The starting design is an antibody Fv that sits across a lysine-rich face of a bacterial YcfA family protein. Every structure and binding effect described here is computed, not measured.

Target: MPNKLRDLSGNEIIALFQKFGFKVSYSKGSHFKLVRIVSGEKQVLVVPRHNSVAKGTTKSIYRKALPYIGEDQLKPLFYTG

Starting design: VH: EVQLVESGGGLVQPKGSLKLSCATSGFTFSDDYMHWVRQAPGKDLEWVARINDEEDSYATYYAASVKDRITISRDDSQSMLYLEMNSLRSEDTAMYYCVRGDIDLGPNVLDFWGQGTTLTVSS VL: EIQMTQTTSSLSASLGDRVTISCRASQDVVFRLNWYQQQPDGAVKLLIYYADDLESGVPSRFSGSGSGTDYSLTITNLEQEDIATYFCQQNRKSPRTFGGGTKLEIK

Structure prediction before any mutation:
């Protein structure tokens, strides 16, 4: 059975990333910027402000976060199964 | 309008020293990581150095090929980036670019480049 | 370190053509792939970051694609101003290495 992408709101996605030490650095218009520092570099993620986030956007956010958090921790949060 | 203007290039003798400057304007310089990237004639682009922002205590990082000979520094009050190079070798002959690592895209995404300044180390 | 290969060093095309420039990484770069345009005078600008995100002010006839180790830059409706050298760069691991470039010429 293929894993299904979870239906996540912007606030749910932000809360997920905050558990990994990301903090909201900037909030303007339609997006939040999330930042954490690891091994002397800032890691940056951009998440929509809206409660309803399109599946394509959720997939893009997952893709961009993969090298920061790792698939073993990140995939169960974004996908069922 | 974002501007990055390099200066201080020129002809130097082997084992000599040179300090490159980059004057910046049109953005909040203190928020961004800043980089130097070089290109020797007919060669690939090569990342040279990065200096982080004040939040990261201005931490510096260098390519292995230039480590211990080159110092990157910045002056946030004047929006200036610098590259001090010592013990110059013929392989340091290149065009040197001042490059912005914009915090909004990611501080290692190189989104604005100066026009470059040329360093030639005589053979 | 991650090595970036652009096997095509030079490519000729006609105005209005569609061209594709390839870039291969020695290991998975997980969409951490940027494309740059270098003009004949040496001026460099960012075209694409994160494999397929178009930089502000870049014409929509430019696009990026790929995953894993294999990435491409596509230019449609080729224009005279597109005469340049195109470089890829991996942005996954330090040092962030560049490809050797593909010089595009209009015949």
């Amino acid at each position: 059975m293929p894993n299904k992408l979870r239906d996540l709101s912007g606030n749910e996605i932000i809360a997920l990333f905050q558990k990994f030490g990301f903090k909201v650095s900037y909030s303007k218009g339609s997006h939040f910027k999330l930042v954490r520092i690891v091994s002397g570099e800032k890691q940056v993620l951009v998440v929509p402000r809206h409660n309803s986030v399109a599946k394509g956007t959720t997939k893009s956010i997952y893709r961009k976060a993969l090298p920061y958090i790792g698939e073993d921790q990140l995939k169960p949060l974004f996908y069922t199964g | 309008e974002v501007q990055l203007v390099e200066s201080g290039g020129g002809l130097v003798q082997p084992k000599g020293s040179l300090k490159l400057s980059c004057a910046t304007s049109g953005f909040t310089f203190s928020d961004d990581y800043m980089h130097w990237v070089r290109q020797a004639p007919g060669k690939d682009l090569e990342w040279v150095a990065r200096i982080n922002d004040e939040e990261d205590s201005y931490a510096t990082y260098y390519a292995a090929s230039v480590k211990d000979r080159i110092t990157i520094s910045r002056d946030d009050s004047q929006s200036m980036l610098y590259l001090e190079m010592n013990s110059l070798r013929s392989e340091d002959t290149a065009m040197y670019y001042c490059v912005r690592g914009d915090i909004d895209l990611g501080p290692n995404v190189l989104d604005f480049w100066g026009q470059g300044t040329t360093l030639t180390v005589s053979s | 370190e991650i090595q970036m290969t652009q096997t095509t060093s030079s490519l000729s095309a006609s105005l209005g053509d569609r061209v594709t420039i390839s870039c291969r990484a020695s290991q998975d770069v997980v969409f951490r792939l940027n494309w740059y345009q270098q003009q004949p005078d040496g001026a460099v600008k960012l075209l694409i970051y994160y494999a397929d995100d178009l930089e502000s002010g870049v014409p929509s006839r430019f696009s990026g694609s790929g995953s894993g180790t294999d990435y491409s830059l596509t230019i449609t409706n080729l224009e005279q101003e597109d005469i340049a050298t195109y470089f890829c760069q991996q942005n996954r691991k330090s040092p962030r290495t560049f490809g050797g470039g593909t010089k595009l010429e209009i015949k």

Numbering runs sequentially along each chain. Binder residues are marked heavy or light; all others belong to the target.

Heavy Asp53, Glu55 and Asp56 in CDR-H2 form salt bridges with Lys42 on a target strand, while heavy Asp104 in CDR-H3 pairs with Lys33. On the target's helical patch, light Asp52 pairs with Arg63 and light Asp53 with Lys64, and light Arg32 lies against Pro67 and Tyr68.

## Round 1

Problem: Does mutating heavy Ile103 to Val and light Val30 to Asn reduce predicted binding?

Solution: Yes, it reduces it. Heavy Ile103 in CDR-H3 rests against Lys42, and light Val30 in CDR-L1 against Pro67. The variant cannot be placed reliably. Shrinking one nonpolar side chain and making the other polar may weaken both contacts. The starting design remains the running best.

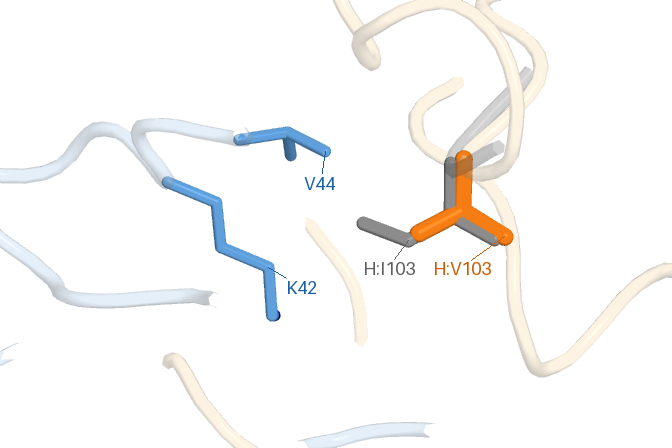
Heavy Ile103 to Val, overlaid on the earlier pose near Lys42 and Val44, with the old side chain gray, the new one orange and target residues blue. Here and below, any dashes link polar atoms that lie close in one sampled model; some don't hold up in repeat predictions, and the text doesn't count them.

## Round 2

Problem: I only have budget for variants predicted to improve binding. Does heavy Asp56 to Leu with light Asp52 to Glu qualify?

Solution: It qualifies; predicted binding goes up. Heavy Leu56 trades a salt bridge with Lys42 for packing against Ile37, Gly40 and Lys42. With other acids already serving that lysine, a nonpolar neighbor may be more useful. Light Glu52 keeps the Arg63 bridge. Heavy Asp104 gains a bridge to Lys28, while heavy Tyr33 and Asn52 lose hydrogen bonds to the target's backbone. Both mutations carry forward.

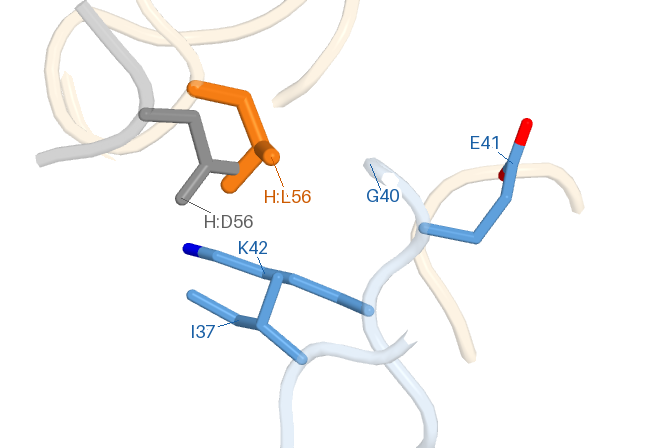
Heavy Asp56 to Leu beside Ile37, Gly40, Glu41 and Lys42.

## Round 3

Problem: Do heavy Glu55 to Trp and light Arg32 to Phe loosen the binder's predicted hold?

Solution: Yes, the modelled hold is greatly reduced. Heavy Glu55 bridges to Lys42 and touches Ile37. Light Arg32 hydrogen-bonds to Tyr68 and the Lys64 backbone while packing along the helix. The aromatic replacements probably cannot reproduce these polar contacts, and no dependable pose emerges. Both are dropped.

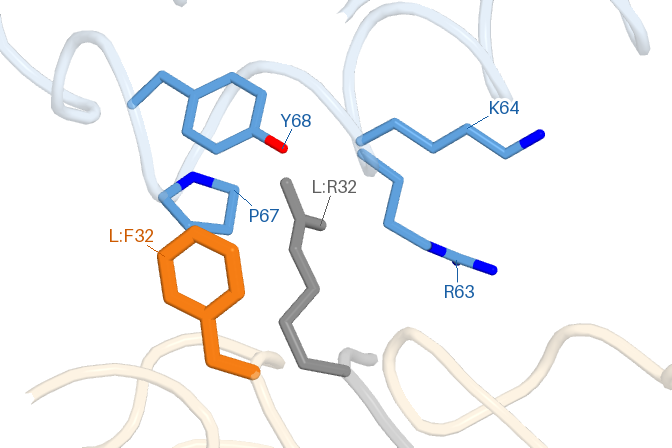
Light Arg32 to Phe near Arg63, Lys64, Pro67 and Tyr68.

## Round 4

Problem: Imagine the running best with heavy Glu55 to Leu and light Ser94 to Thr. How would its predicted affinity compare?

Solution: Predicted affinity is much lower, and the pose is uncertain. Light Ser94 in CDR-L3 has no lasting target contact, so suspicion falls on heavy Glu55. Leucine might pack against Ile37 but cannot balance the charge of Lys42. Neither mutation is kept.

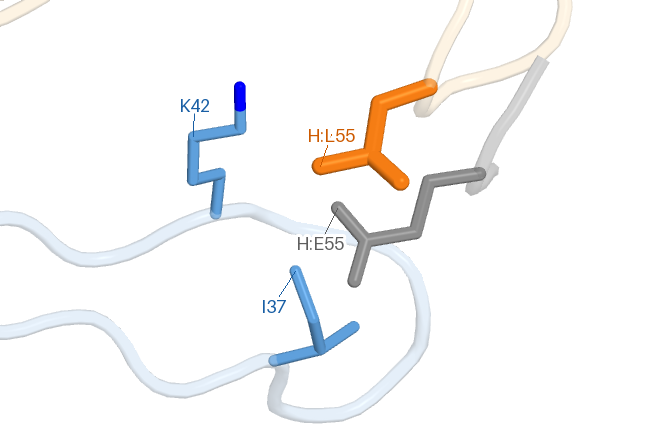
Heavy Glu55 to Leu beside Ile37 and Lys42.

## Round 5

Problem: Does mutating heavy Ile103 to Pro and light Arg96 to Leu reduce predicted binding?

Solution: No, it increases it. Heavy position 103 exchanges packing on Lys42 for a backbone hydrogen bond to Lys33, although heavy Asp104 loses its bridge to that lysine. Light position 96 has no steady contact before or after. Proline may stiffen CDR-H3, and removing arginine may ease repulsion from this basic surface. Both carry forward.

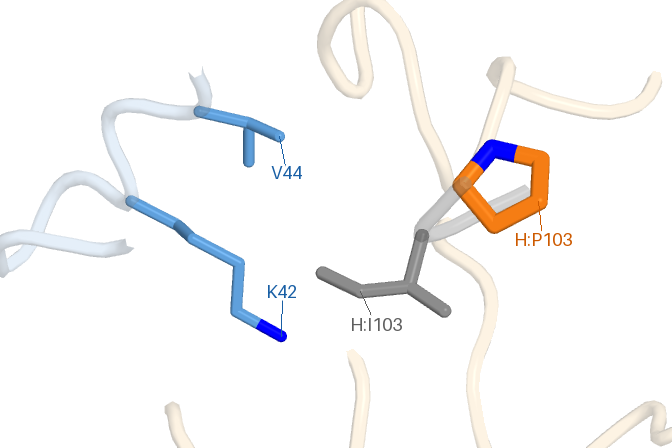
Heavy Ile103 to Pro near Lys42 and Val44.

## Round 6

Problem: Does heavy Tyr33 to Asp with light Asp53 to Tyr earn a place in a budget reserved for predicted improvements?

Solution: It doesn't; predicted binding falls sharply. Heavy Tyr33 only grazes Lys42, whereas light Asp53 in CDR-L2 bridges to Arg63 and Lys64 and hydrogen-bonds to Ser60. No reliable pose is found. Losing that acid without a nearby replacement is a plausible cause, though the heavy mutation could contribute. Both are dropped.

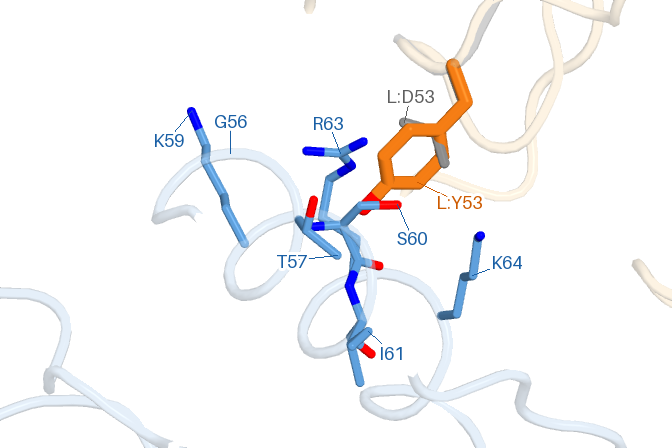
Light Asp53 to Tyr, overlaid on the earlier pose near Ser60, Arg63 and Lys64.

## Round 7

Problem: May I ask whether heavy Asp104 to Ser, heavy Leu105 to Ile and light Asp53 to Gln loosen the predicted hold?

Solution: Yes, the modelled hold is reduced. Heavy Ser104 packs against Val44, but heavy Ile105 and light Gln53 make no steady contact. The binder shifts, losing the heavy Pro103 bond to Lys33 and the light Phe31 contact with Arg63. Removing acids from both chains probably suits this positive surface poorly. The running best stands.

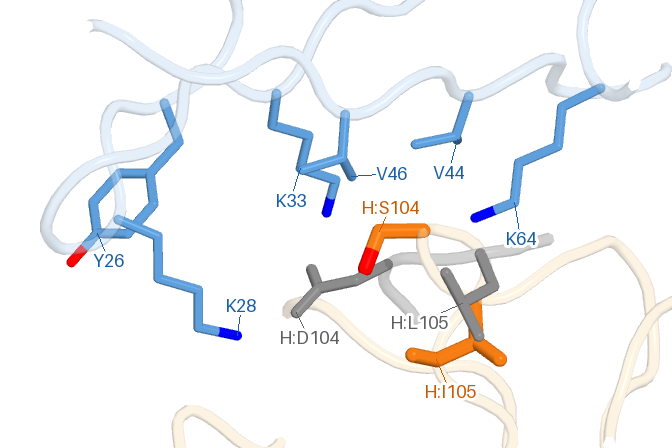
Heavy Asp104 to Ser and heavy Leu105 to Ile near Lys28, Lys33, Val44 and Val46.

## Round 8

Problem: Imagine a version differing from the running best only by heavy Val109 to Ile and light Leu96 to Phe. How would its predicted affinity compare?

Solution: Predicted affinity is roughly unchanged. Neither position engages the target steadily before or after, so the extra nonpolar bulk apparently has nothing there to grip. Neither mutation is kept.

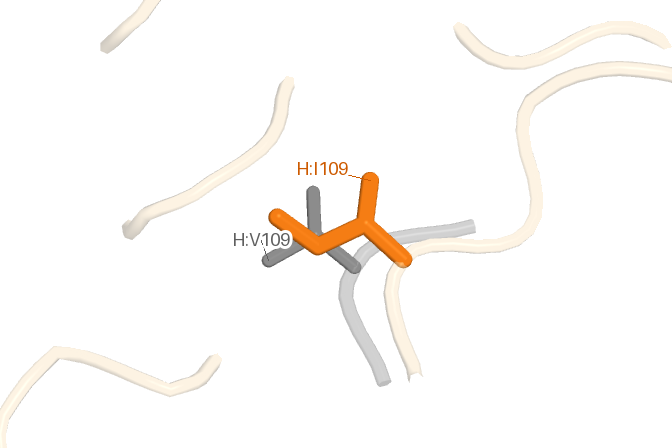
Heavy Val109 to Ile, with no target residue close enough to draw.

## Round 9

Problem: Does combining heavy Glu55 to Trp, heavy Pro107 to Tyr and light Asp53 to Lys reduce predicted binding?

Solution: Yes, severely, leaving no trustworthy pose. Heavy Glu55 can no longer pair with Lys42, and light Lys53 puts a positive charge where an acid faced Arg63 and Lys64. Heavy Pro107 only brushes Lys42, and the charge changes could mask any effect of replacing it. All are dropped.

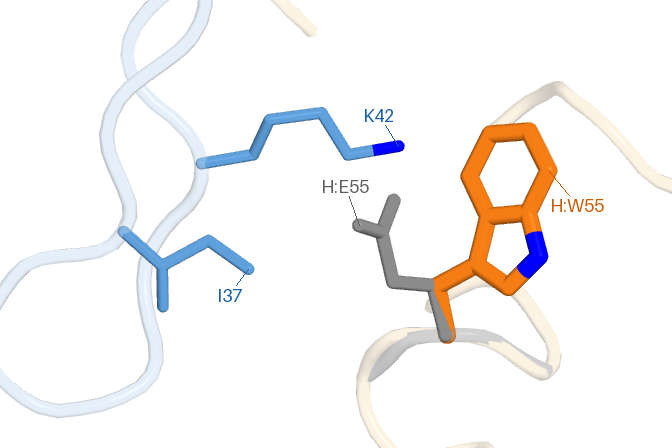
Heavy Glu55 to Trp, overlaid on the earlier pose beside Ile37 and Lys42.

## Round 10

Problem: I can only fund predicted improvements. Does combining heavy Asp31 to Asn, heavy Tyr33 to Phe and heavy Asp53 to Arg qualify?

Solution: It doesn't; predicted binding drops steeply, and the placement is unreliable. Heavy Asp31 and Tyr33 in CDR-H1 only skim Lys42, but heavy Asp53 forms a salt bridge with it. Arginine would turn that attraction into repulsion, the likeliest explanation. The running best stands.

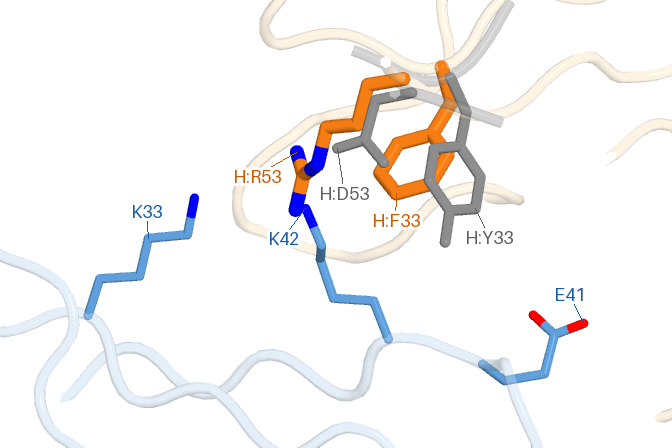
Heavy Asp53 to Arg and heavy Tyr33 to Phe, overlaid on the earlier pose near Lys33, Glu41 and Lys42.

## Round 11

Problem: Do heavy Leu105 to Ile, heavy Asn108 to Leu and light Phe31 to Tyr loosen the predicted hold?

Solution: No, the modelled hold becomes firmer. Heavy position 105 still just brushes Val44, and heavy position 108 still lacks a steady contact. Light Tyr31 keeps the ring against Arg63 but loses the Leu66 contact in this model. These contacts do not explain the gain. All three carry forward.

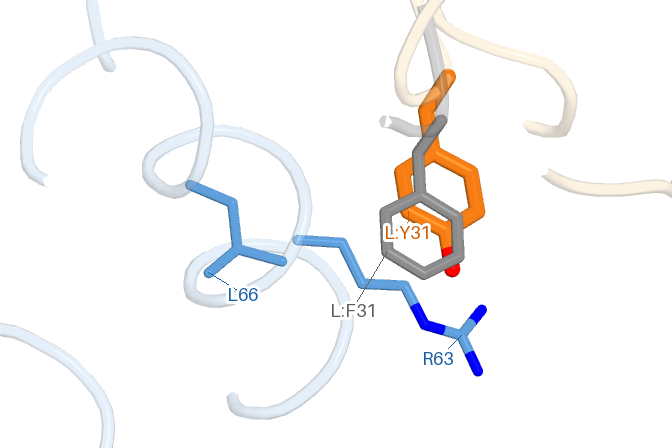
Light Phe31 to Tyr beside Arg63 and Leu66.

## Round 12

Problem: Imagine the running best with heavy Asp53 to Glu and light Tyr31 to Ser. How would its predicted affinity compare?

Solution: Predicted affinity is far lower. Heavy Glu53 still bridges to Lys42 and heavy Tyr33 regains its bond to that residue's backbone, but heavy Glu55 loses its bridge. Light Ser31 gives up the packing on Arg63. The longer acid may crowd its neighbor, while serine seems too small to replace a ring. Both are dropped.

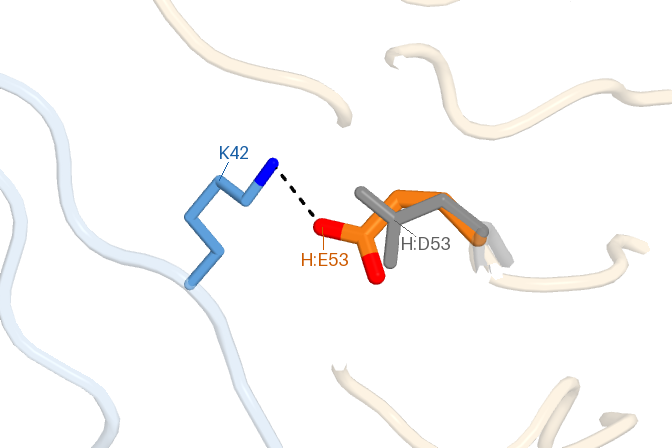
Heavy Asp53 to Glu beside Lys42.

## Round 13

Problem: Does mutating light Tyr50 to Asp and light Asp53 to Asn reduce predicted binding?

Solution: No, it increases it. Light Asp50 keeps the packing against Lys64 and takes over the salt bridge from light position 53, where asparagine now hydrogen-bonds to Ser60. The acid has effectively moved along CDR-L2, which may explain why losing it at light position 53 is tolerated here. Heavy Ile105 gains a backbone hydrogen bond to Lys64 and light Arg92 reaches Pro67, though heavy Asp104 loses its Lys28 bridge and light Arg32 nears the like-charged Lys64. Both mutations carry forward.

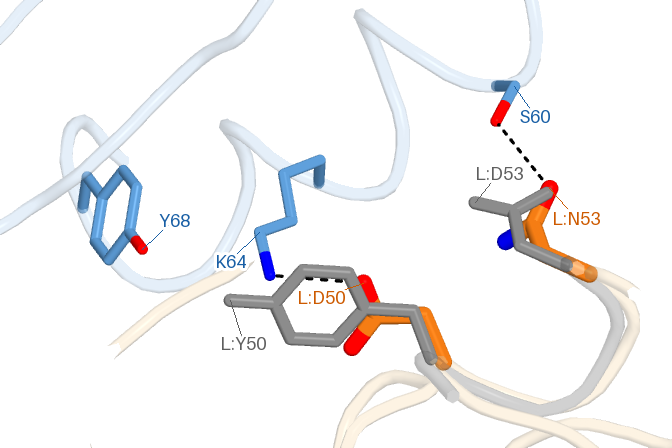
Light Tyr50 to Asp and light Asp53 to Asn near Ser60, Lys64 and Tyr68.

## Round 14

Problem: My budget covers only predicted improvements. Does heavy Asp53 to Glu with light Asp50 to Tyr qualify?

Solution: It doesn't; predicted binding goes down. Light Tyr50 packs against Lys64 but cannot form a salt bridge, and heavy Ile105 loses its bond there. Heavy Glu53 keeps its Lys42 bridge while heavy Glu55 again loses its own. New bridges from heavy Arg50 to Glu41 and heavy Asp104 to Lys33 apparently fail to compensate. The running best stands.

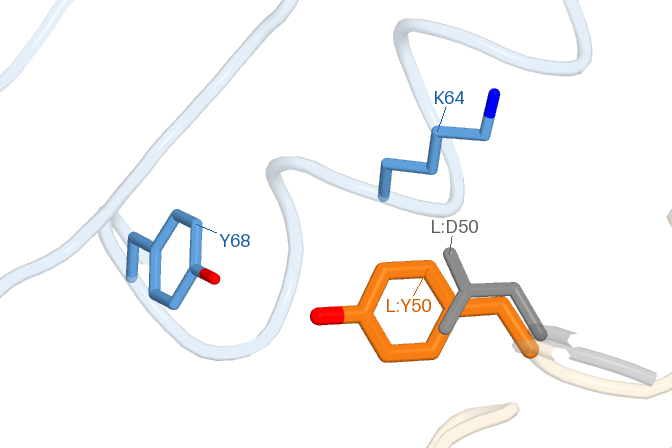
Light Asp50 to Tyr beside Lys64 and Tyr68.

## Round 15

Problem: May I ask whether heavy Ile105 to His and heavy Pro107 to Tyr loosen the predicted hold?

Solution: No, the modelled hold becomes firmer. Heavy His105 preserves the backbone bond to Lys64. Where proline merely grazed the strand, heavy Tyr107 packs against Lys42 and Val44 and hydrogen-bonds to Lys33. Heavy Asp104 also settles against Val46. The tyrosine plausibly helps, suggesting the charge changes drove its poor showing in round 9, but it is never tested alone. Both carry forward.

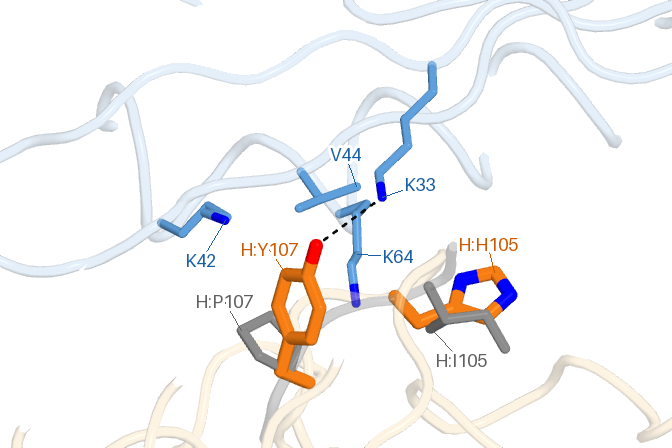
Heavy Pro107 to Tyr and heavy Ile105 to His near Lys33, Lys42, Val44 and Lys64.

## What the predictions favor

The round 15 design is the best overall, with a confidently modelled interface and far better predicted binding than the start.

Final design: VH: EVQLVESGGGLVQPKGSLKLSCATSGFTFSDDYMHWVRQAPGKDLEWVARINDEELSYATYYAASVKDRITISRDDSQSMLYLEMNSLRSEDTAMYYCVRGDPDHGYLVLDFWGQGTTLTVSS VL: EIQMTQTTSSLSASLGDRVTISCRASQDVVYRLNWYQQQPDGAVKLLIYDAENLESGVPSRFSGSGSGTDYSLTITNLEQEDIATYFCQQNRKSPLTFGGGTKLEIK

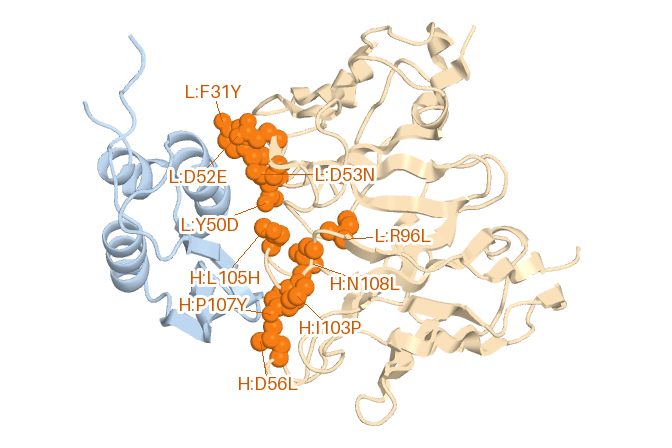
The whole final complex, with the target pale blue, the binder pale orange and side chains that differ from the start as orange spheres.

Because mutations always come in groups, individual preferences are inferred. On the strands, the predictions favor heavy Asp53 and Glu55 around Lys42, with nonpolar heavy Leu56 against Ile37. In CDR-H3, they favor heavy Pro103 bonding to Lys33, an acid at heavy 104 near Lys28, and a tyrosine at heavy 107 covering Lys42 and Val44.

On the helical patch, they favor acids at light 50 and 52 for Lys64 and Arg63, and light Asn53 for Ser60. Light 30 suits a small nonpolar side chain against Pro67, light 31 an aromatic ring against Arg63, and light 32 an arginine bonding to Tyr68 and the Lys64 backbone.

The predictions argue against positive charges at position 53 of either chain, lengthening heavy Asp53, making heavy Glu55 hydrophobic, shrinking the ring at light 31, or leaving Lys64 without an acidic partner.